Researcher: The residue that stands out at this site is the target's opening methionine, whose side chain and backbone are both held by the antibody. The target is diphthamide biosynthesis protein 3 from Saccharomycetales, and the binder is an Fv, numbered sequentially along each chain.

Target: MVLYDEIDLEDMSFDSESNTFFYPCPCGDQFQVSVDKLMDDSADMHIAACPNCGLEVSVRFEPDYLYELTGRQPEAQSVPEEVYV

Starting design: VH: EVQLQESGPSLVKPSQTLSLTCSVTGDSSAIGVLSWIRKFPGNKLEYMGYIIFDGTPYYHPSLKSRISITRDTSKNQHYLQLSSVTTEDTATYYCANDNGGYWGEGTLVTVSA VL: DIVLTQSPATLSVTPGDSVSLSCRASQSVSNYLHWYQQKSHESPRLLIKYASQSLSGIPSRFSGSGSGTDFTLSINSVETEDFGMYFCQQSYSKPLTFGGGTKLEIK

Structure prediction before any mutation:
């Protein structure tokens, strides 16, 4: 299993129509992850995948940053050390 | 929908170069990463290296002086070369698009005089 | 290099038993730890990625847990098709490394 990179959510482009964040993939397509996926705190780690080639990146973000962009409040949670914002 | 198949010699003499081909068939429009993994006698696995879609390779540091991973996108083929082999390089060699869940069947390569 | 130590080396069970396989890293790998199955005469198959993420087509009896240095693959109610080798692999730092494996065999 290969993880291509670890990126900050602030470096991704947001599309408000799809509520999805995007980041350039080497294959020419984009890594993508939805706001709903990022708000799901049952996952210990947030992954954006490229739908074309299957490369994956891990996404670091602060819940407050996500709220500022989307107007949605994250669910109450404990903050694991491995979830970096 | 993607199939991977290793091909090459099953027997290589010490000091020679091991050369394997991974052929990609099916709907293989993009392989984001193609990895080479080997399984030694005794069920030990080694991640030898990989090549990502832009052609950038990664090599295990212990192999870096002897390994080359390349591809030909027009033929949908990937290549492994391992120079100066010894009997310790005897293993089953796999090519894989591991992130996508596609593995070749593996090919046993024996290094023997 | 990050060393992954799997225990036990061999686990003998009866179908229907629930089991846990351990993978311990020599240093933290965060959640960048993956689990594979390899049955006799087959290629490896990814079961769990990023410590706990399930994959399409993998039976729900397989689950992963842990972070940092201590990881567990759990199999609820082992089935006869589950016997074989299990490996952990880390993608936290290069070189990418595998554990030594656990053999799951019928008692």
């Amino acid at each position: 299993m290969v993880l291509y990179d670890e990126i900050d959510l602030e470096d991704m482009s947001f599309d408000s129509e799809s509520n999805t964040f995007f980041y350039p993939c080497p294959c020419g397509d984009q890594f993508q992850v939805s706001v709903d996926k990022l708000m799901d705190d049952s996952a210990d780690m947030h992954i954006a995948a490229c739908p074309n080639c299957g490369l994956e990146v891990s996404v670091r973000f602060e819940p407050d940053y996500l709220y500022e962009l989307t107007g949605r409040q994250p669910e109450a949670q404990s903050v694991p050390e491995e979830v970096y914002v | 929908e993607v199939q991977l198949q290793e091909s090459g010699p099953s027997l290589v003499k010490p000091s020679q170069t091991l050369s394997l081909t991974c052929s990609v068939t099916g709907d293989s429009s993009a392989i984001g990463v193609l990895s080479w993994i080997r399984k030694f006698p005794g069920n030990k696995l080694e991640y030898m290296g990989y090549i990502i879609f832009d052609g950038t390779p990664y090599y295990h540091p212990s192999l870096k002086s002897r390994i080359s991973i390349t591809r030909d996108t027009s033929k949908n083929q990937h290549y492994l070369q391992l120079s100066s082999v010894t009997t310790e390089d005897t293993a089953t060699y796999y090519c894989a698009n591991d992130n996508g869940g596609y593995w070749g069947e593996g090919t046993l390569v024996t290094v023997s005089a | 290099d990050i060393v992954l130590t799997q225990s036990p080396a061999t686990l003998s069970v009866t179908p229907g038993d629930s089991v846990s396989l351990s993978c311990r890293a020599s240093q933290s790998v965060s959640n960048y730890l993956h689990w594979y199955q390899q049955k006799s005469h087959e290629s490896p198959r990814l079961l769990i990625k990023y410590a706990s993420q399930s994959l399409s087509g993998i039976p729900s009896r397989f689950s992963g847990s842990g972070s940092g240095t201590d990881f567990t693959l759990s199999i609820n109610s082992v089935e006869t098709e589950d016997f074989g080798m299990y490996f952990c692999q880390q993608s936290y730092s290069k070189p990418l490394t595998f554990g030594g494996g656990t053999k799951l065999e019928i008692k």

Modeller: All the structures and binding changes here come from computation, not measurement. The target's Met1 sits between the antibody's chains, its side chain against VL His34, Leu46 and Tyr50, its backbone hydrogen-bonded to VH Asp98, VL Tyr36 and VL Gln89. VH also reaches the target's Val2, Tyr4 and cysteine-bearing loops, while VL covers its Leu3, Met45 and Glu56.

Researcher: Is the variant with VH A30R, VH I52F and VL S91G a poorer binder than the starting design?

Modeller: No, it is predicted to bind better, and it becomes the best design so far. In CDR-H2, Ile52 rests against the target's Tyr4, whereas the broader Phe52 also reaches Val2 and Leu55. VH Arg30 and VL Gly91, like the residues they replace, only graze the target. Elsewhere, VH Ser29 and Asp54 gain hydrogen bonds to the target's Asn52 and Tyr4, while VL Tyr32 lets go of its Ser58. Fuller coverage of a hydrophobic patch is a plausible explanation, but the changes arrive together, so none can take the credit.

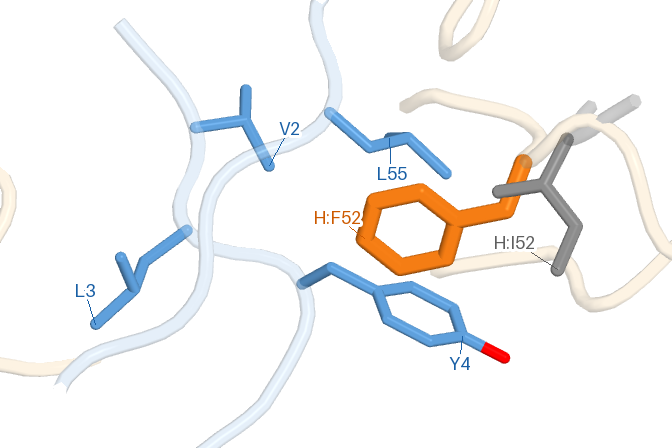
VH I52F beside the target's Val2, Leu3, Tyr4 and Leu55, with the old side chain gray, the new one orange and target residues blue. Here and below, any dashes link polar atoms that lie close in one sampled model; the text counts only contacts that most of the models share.

Researcher: Is VH D54S together with VL N31R likely to harm binding?

Modeller: No, the pair is likely neutral, and it is not kept. VH Asp54 hydrogen-bonds to the target's Tyr4, and serine gives that up. In CDR-L1, Asn31 only skims the target, while arginine lies against its Asp44 and Met45 and forms a salt bridge with Asp44. The gain and loss may cancel, or neither may matter much.

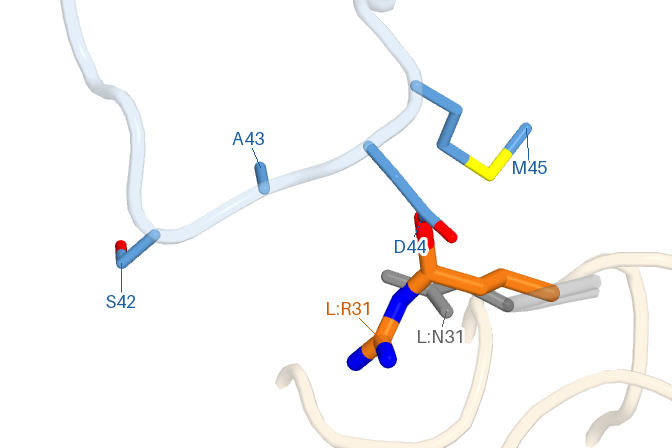
VL N31R with the target's Ser42, Ala43, Asp44 and Met45.

Researcher: I'm worried VH F52P with VH N99M might wreck binding. Should I be?

Modeller: Yes, binding is predicted to worsen greatly, so both are dropped. Phe52 covers the target's Val2, Tyr4 and Leu55, and Asn99 in CDR-H3 lies against its Met1 and hydrogen-bonds to the Val2 backbone. The variant has no reliable placement, so its contacts are unknown. Proline removes the aromatic ring and constrains the backbone, while methionine lacks asparagine's amide. Either could be responsible.

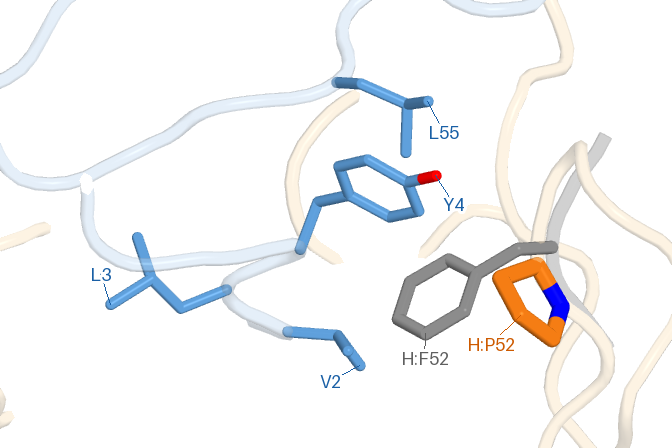
VH F52P laid onto the earlier design's pose, with the target's Val2, Leu3, Tyr4 and Leu55.

Researcher: If VH F53V were made, would binding suffer?

Modeller: Yes, the prediction is that it would suffer badly, and Phe53 stays. That CDR-H2 residue leans on the target's Pro26 and Cys27. With valine, no trustworthy complex emerges. Valine is still hydrophobic, so my inference is that it is too short to reach that loop.

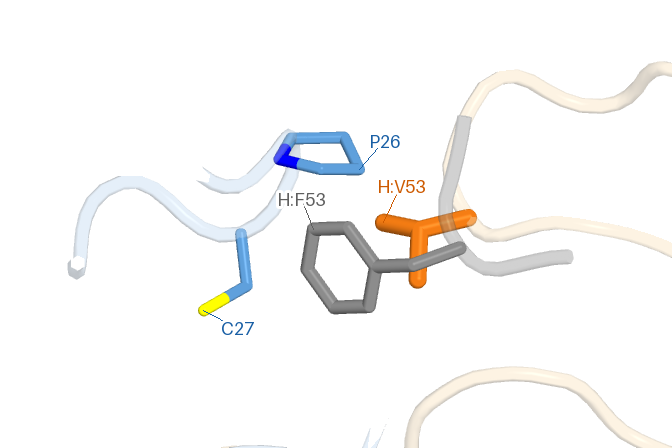
VH F53V laid onto the earlier design's pose, near the target's Pro26 and Cys27.

Researcher: Is the VH V33T variant a poorer binder than the best design so far?

Modeller: No, it is predicted to be equivalent, and we keep valine. Val33 in CDR-H1 sits against the target's Leu55. Threonine has a similar shape but swaps a methyl for a hydroxyl, and only brushes that leucine. This contact seems able to loosen at little cost.

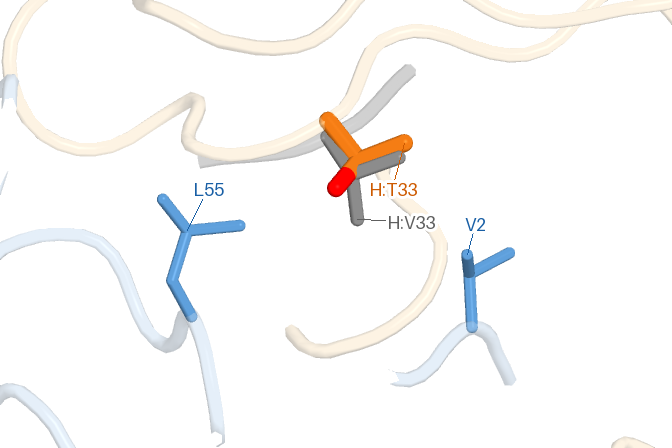
VH V33T with the target's Val2 and Leu55.

Researcher: Is VH G32A likely to be harmful?

Modeller: Yes, likely harmful, so it is set aside. Gly32 in CDR-H1 makes a backbone-to-backbone hydrogen bond with the target's Cys53. Alanine presses against Cys53 and Leu55, but that bond disappears, and VH Phe53 loses the target's Cys27. A new bond from VH Arg30 to the target's Asn52 backbone does not make up for it. Even a methyl group may keep the backbones from meeting properly.

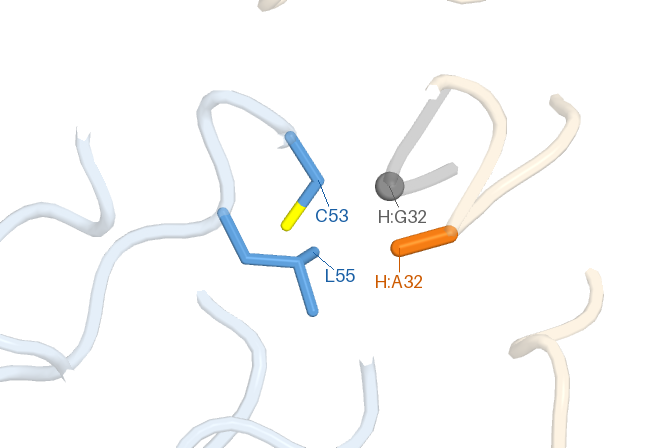
VH G32A next to the target's Cys53 and Leu55.

Researcher: Should I worry that VH S35R might wreck binding?

Modeller: Yes, binding is predicted to worsen, and serine stays. Ser35, at the end of CDR-H1, is only marginally in contact with the target's Val2. Arginine adds just a glancing touch on Met1, while VH framework residue Tyr47 loses its contact with Val2. A long, charged side chain probably crowds this hydrophobic spot without finding a partner.

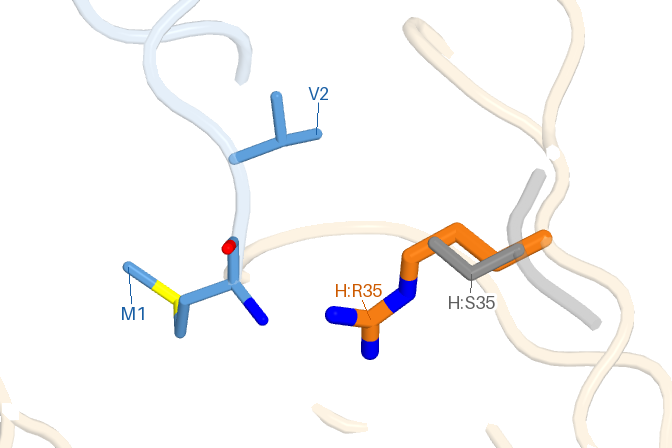
VH S35R near the target's Met1 and Val2.

Researcher: Would binding suffer with VH R30K?

Modeller: No, it is expected to hold steady, so arginine remains. Arg30 in CDR-H1 skims the target's Pro51, Asn52 and Cys53. Lysine keeps the charge, settles against Asn52 and hydrogen-bonds to it. A bond at the rim may be worth little because water can satisfy the same groups.

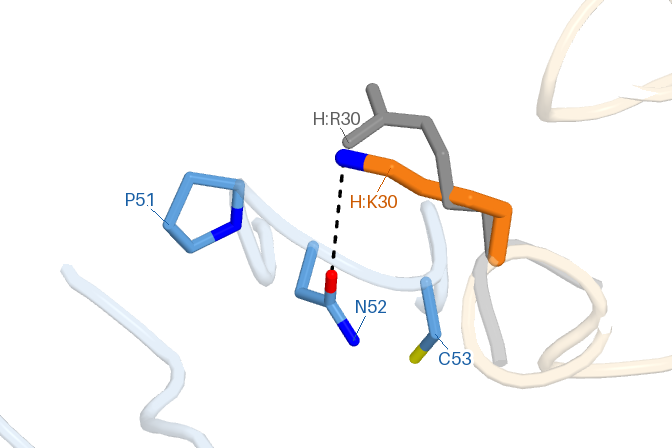
VH R30K with the target's Pro51, Asn52 and Cys53.

Researcher: Is the variant combining VH Y50R, VL N31D and VL L96Y a poorer binder than the best design so far?

Modeller: Yes, a far poorer one by prediction, and none of these is kept. VH Tyr50 rests on the target's Val2, VL Leu96 lies at the edge of its Met1 and Val2, and VL Asn31 is near its Asp44. The variant cannot be placed with confidence. Charge beside a valine, extra bulk near the terminus and an acid facing an acid are all possible causes, and this variant cannot separate them.

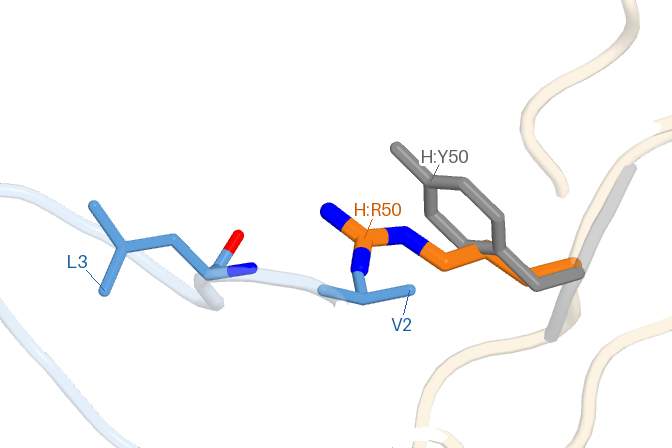
VH Y50R laid onto the earlier design's pose, with the target's Val2 and Leu3.

Researcher: Is VL S30E likely to harm binding?

Modeller: No, likely neutral, and it is not carried forward. Ser30 in CDR-L1 makes only faint contact with the target's Asp44, and glutamate makes no lasting contact at all. It can presumably point into solvent, avoiding the like charge, with little to lose.

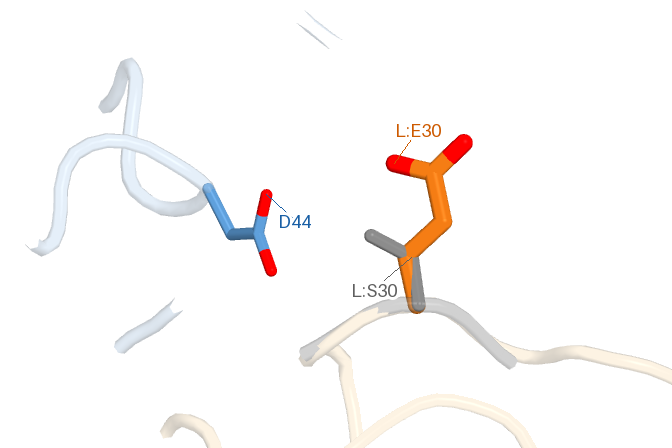
VL S30E and the target's Asp44.

Researcher: I'm worried about what VH G32Y might do to binding. Should I be?

Modeller: Yes, binding is predicted to worsen sharply, so glycine stays. Tyrosine contacts the target's Cys27, Cys53 and Leu55, but glycine's backbone bond to Cys53 is gone. The neighbours pay too: VH Ser29 loses the target's Asn52, VH Phe52 its Leu55 and VH Phe53 its Cys27, though VH Arg30 picks up a bond to the Asn52 backbone. The ring appears to win its contacts by displacing those already there.

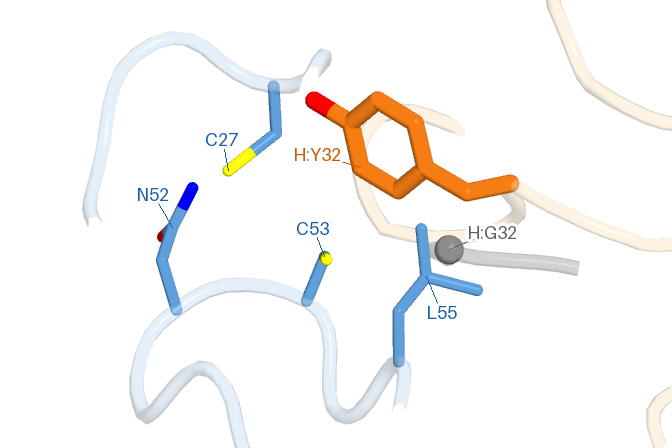
VH G32Y among the target's Cys27, Asn52, Cys53 and Leu55.

Researcher: If VH G32R, VH D98L and VL Y32E were made together, would binding suffer?

Modeller: Yes, severely according to the prediction, and all are discarded. No dependable binding arrangement is found. The changes replace the glycine bonded to the target's Cys53, remove the aspartate that holds its Met1 backbone, and put an acid where tyrosine covers its hydrophobic Leu3 and Met45. Each is a credible liability, but their shares are unknown.

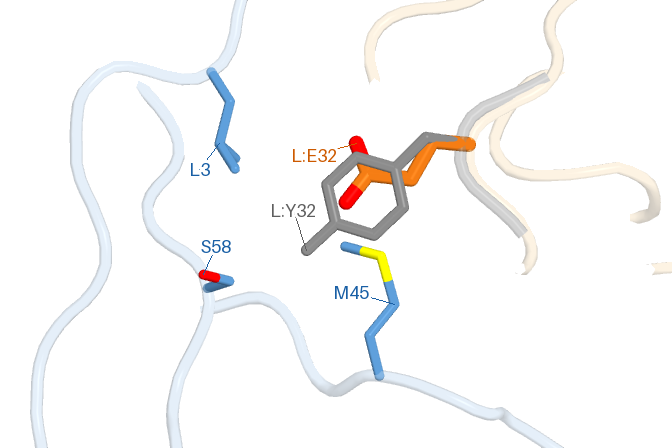
VL Y32E laid onto the earlier design's pose, with the target's Leu3, Met45 and Ser58.

Researcher: Is the variant with VL S30K and VL N31S a poorer binder than the best design so far?

Modeller: No, it is predicted to be a better binder, and both changes carry forward. The old serine and asparagine hardly engage the target's loop around Asp44. Now Lys30 lies against Asp44, while Ser31 hydrogen-bonds to it and contacts Met45. A positive charge and a small hydrogen-bond donor plausibly suit this acidic loop, although no salt bridge appears and neither change is tested alone.

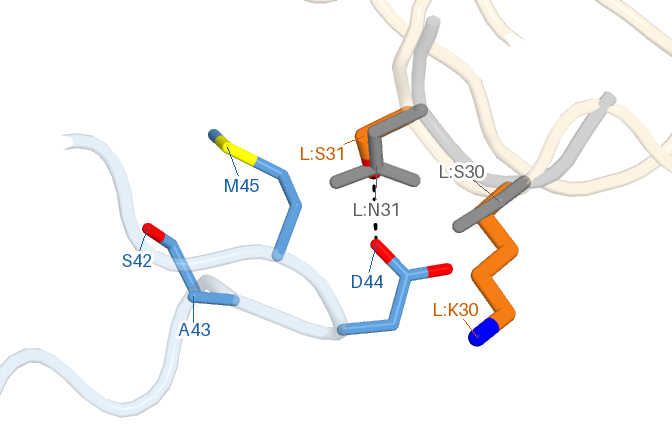
VL N31S and S30K with the target's Ser42, Ala43, Asp44 and Met45.

Researcher: Is VL L96M likely to be harmful?

Modeller: No, likely neutral, so leucine is retained. In the best design so far, Leu96 in CDR-L3 sits against the target's Val2, and methionine does the same. Hydrophobic side chains of similar size seem interchangeable here.

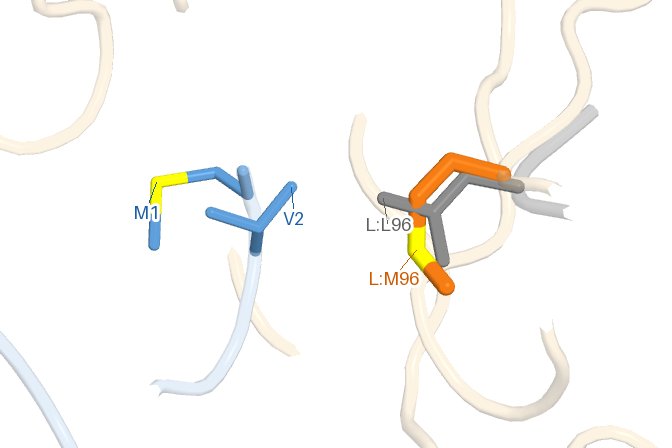
VL L96M beside the target's Met1 and Val2.

Researcher: I'm worried VH F53I might wreck binding. Should I be?

Modeller: No, it is predicted to enhance binding, and this variant becomes the best design so far. Isoleucine meets the target's Pro26 and Cys27 just as phenylalanine does, so the contacts alone do not explain the gain. The ring is evidently dispensable. Isoleucine's extra carbon may supply reach that valine lacks, though that earlier variant also has a different CDR-L1.

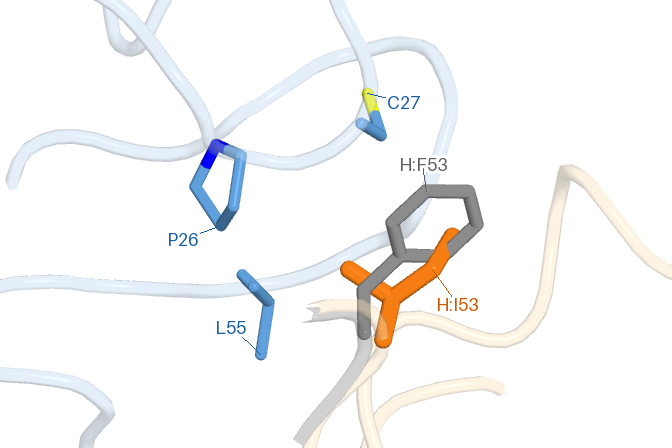
VH F53I with the target's Pro26, Cys27 and Leu55.

Researcher: If VH G32K were made, would binding suffer?

Modeller: Yes, it is predicted to suffer greatly, and glycine is kept. Lysine contacts the target's Cys53 and Leu55 but, like alanine and tyrosine, forfeits the backbone bond. VH Ser29 loses the target's Asn52, and VH Val33 its Leu55. Even VL shifts: Lys49 trades its salt bridge with the target's Glu56 for contact with Met1, and Tyr32 picks up the target's Ile47. Small, aromatic and charged replacements all fare worse, suggesting there is no room for a side chain.

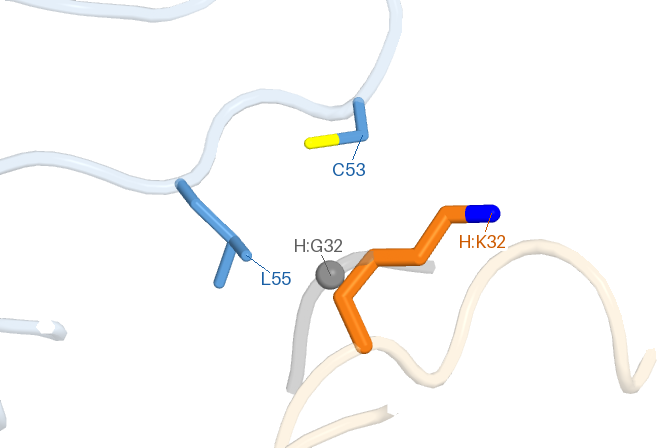
VH G32K against the target's Cys53 and Leu55.

Researcher: Which design comes out best overall?

Modeller: The one carrying VH A30R, I52F and F53I with VL S30K, N31S and S91G. It is predicted to bind far better than the start, and its interface is modelled with confidence.

Final design: VH: EVQLQESGPSLVKPSQTLSLTCSVTGDSSRIGVLSWIRKFPGNKLEYMGYIFIDGTPYYHPSLKSRISITRDTSKNQHYLQLSSVTTEDTATYYCANDNGGYWGEGTLVTVSA VL: DIVLTQSPATLSVTPGDSVSLSCRASQSVKSYLHWYQQKSHESPRLLIKYASQSLSGIPSRFSGSGSGTDFTLSINSVETEDFGMYFCQQGYSKPLTFGGGTKLEIK

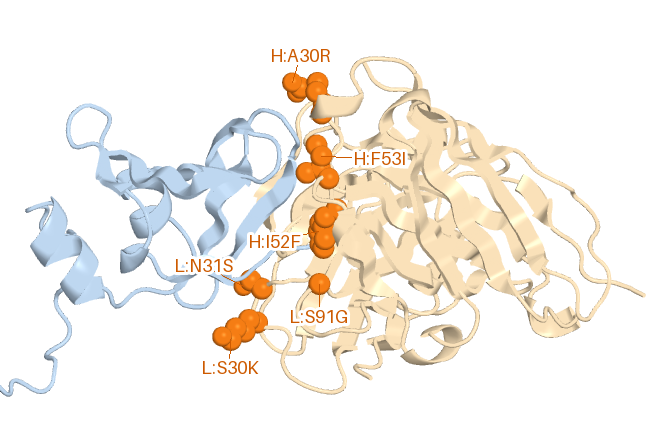
The whole final complex, with the target pale blue, the binder pale orange and side chains that differ from the start shown as orange spheres.

Researcher: So what does this target want from a binder?

Modeller: The predictions favor a snug pocket for its N-terminus. VH Tyr47 and Asp98 and VL Tyr36 and Gln89 hydrogen-bond to the Met1 backbone, and VH Asn99 to that of Val2. Aromatic and aliphatic side chains enclose those residues, including VH Tyr50 and Phe52 and VL Tyr50 and Leu96, while VL Tyr32 covers the target's Leu3 and Met45. Most of these roles rest on modelled contacts rather than single changes.

At the cysteine-bearing loops, the predictions favor glycine at VH 32, so the backbone can meet the target's Cys53, and a hydrophobic side chain longer than valine at VH 53, with isoleucine the best tried. Near the target's acids, they favor VL Lys30 and Ser31 as a pair facing Asp44, and the modelled complex keeps VL Lys49 paired with Glu56. VH 30, VH 33 and VL 96 tolerate conservative swaps.

What they disfavor is any of the side chains tried at VH 32, valine at VH 53, arginine at VH 35, and combined changes that strip the aromatic or hydrogen-bonding groups around the terminus. New contacts offer little when they displace the ones holding the site together.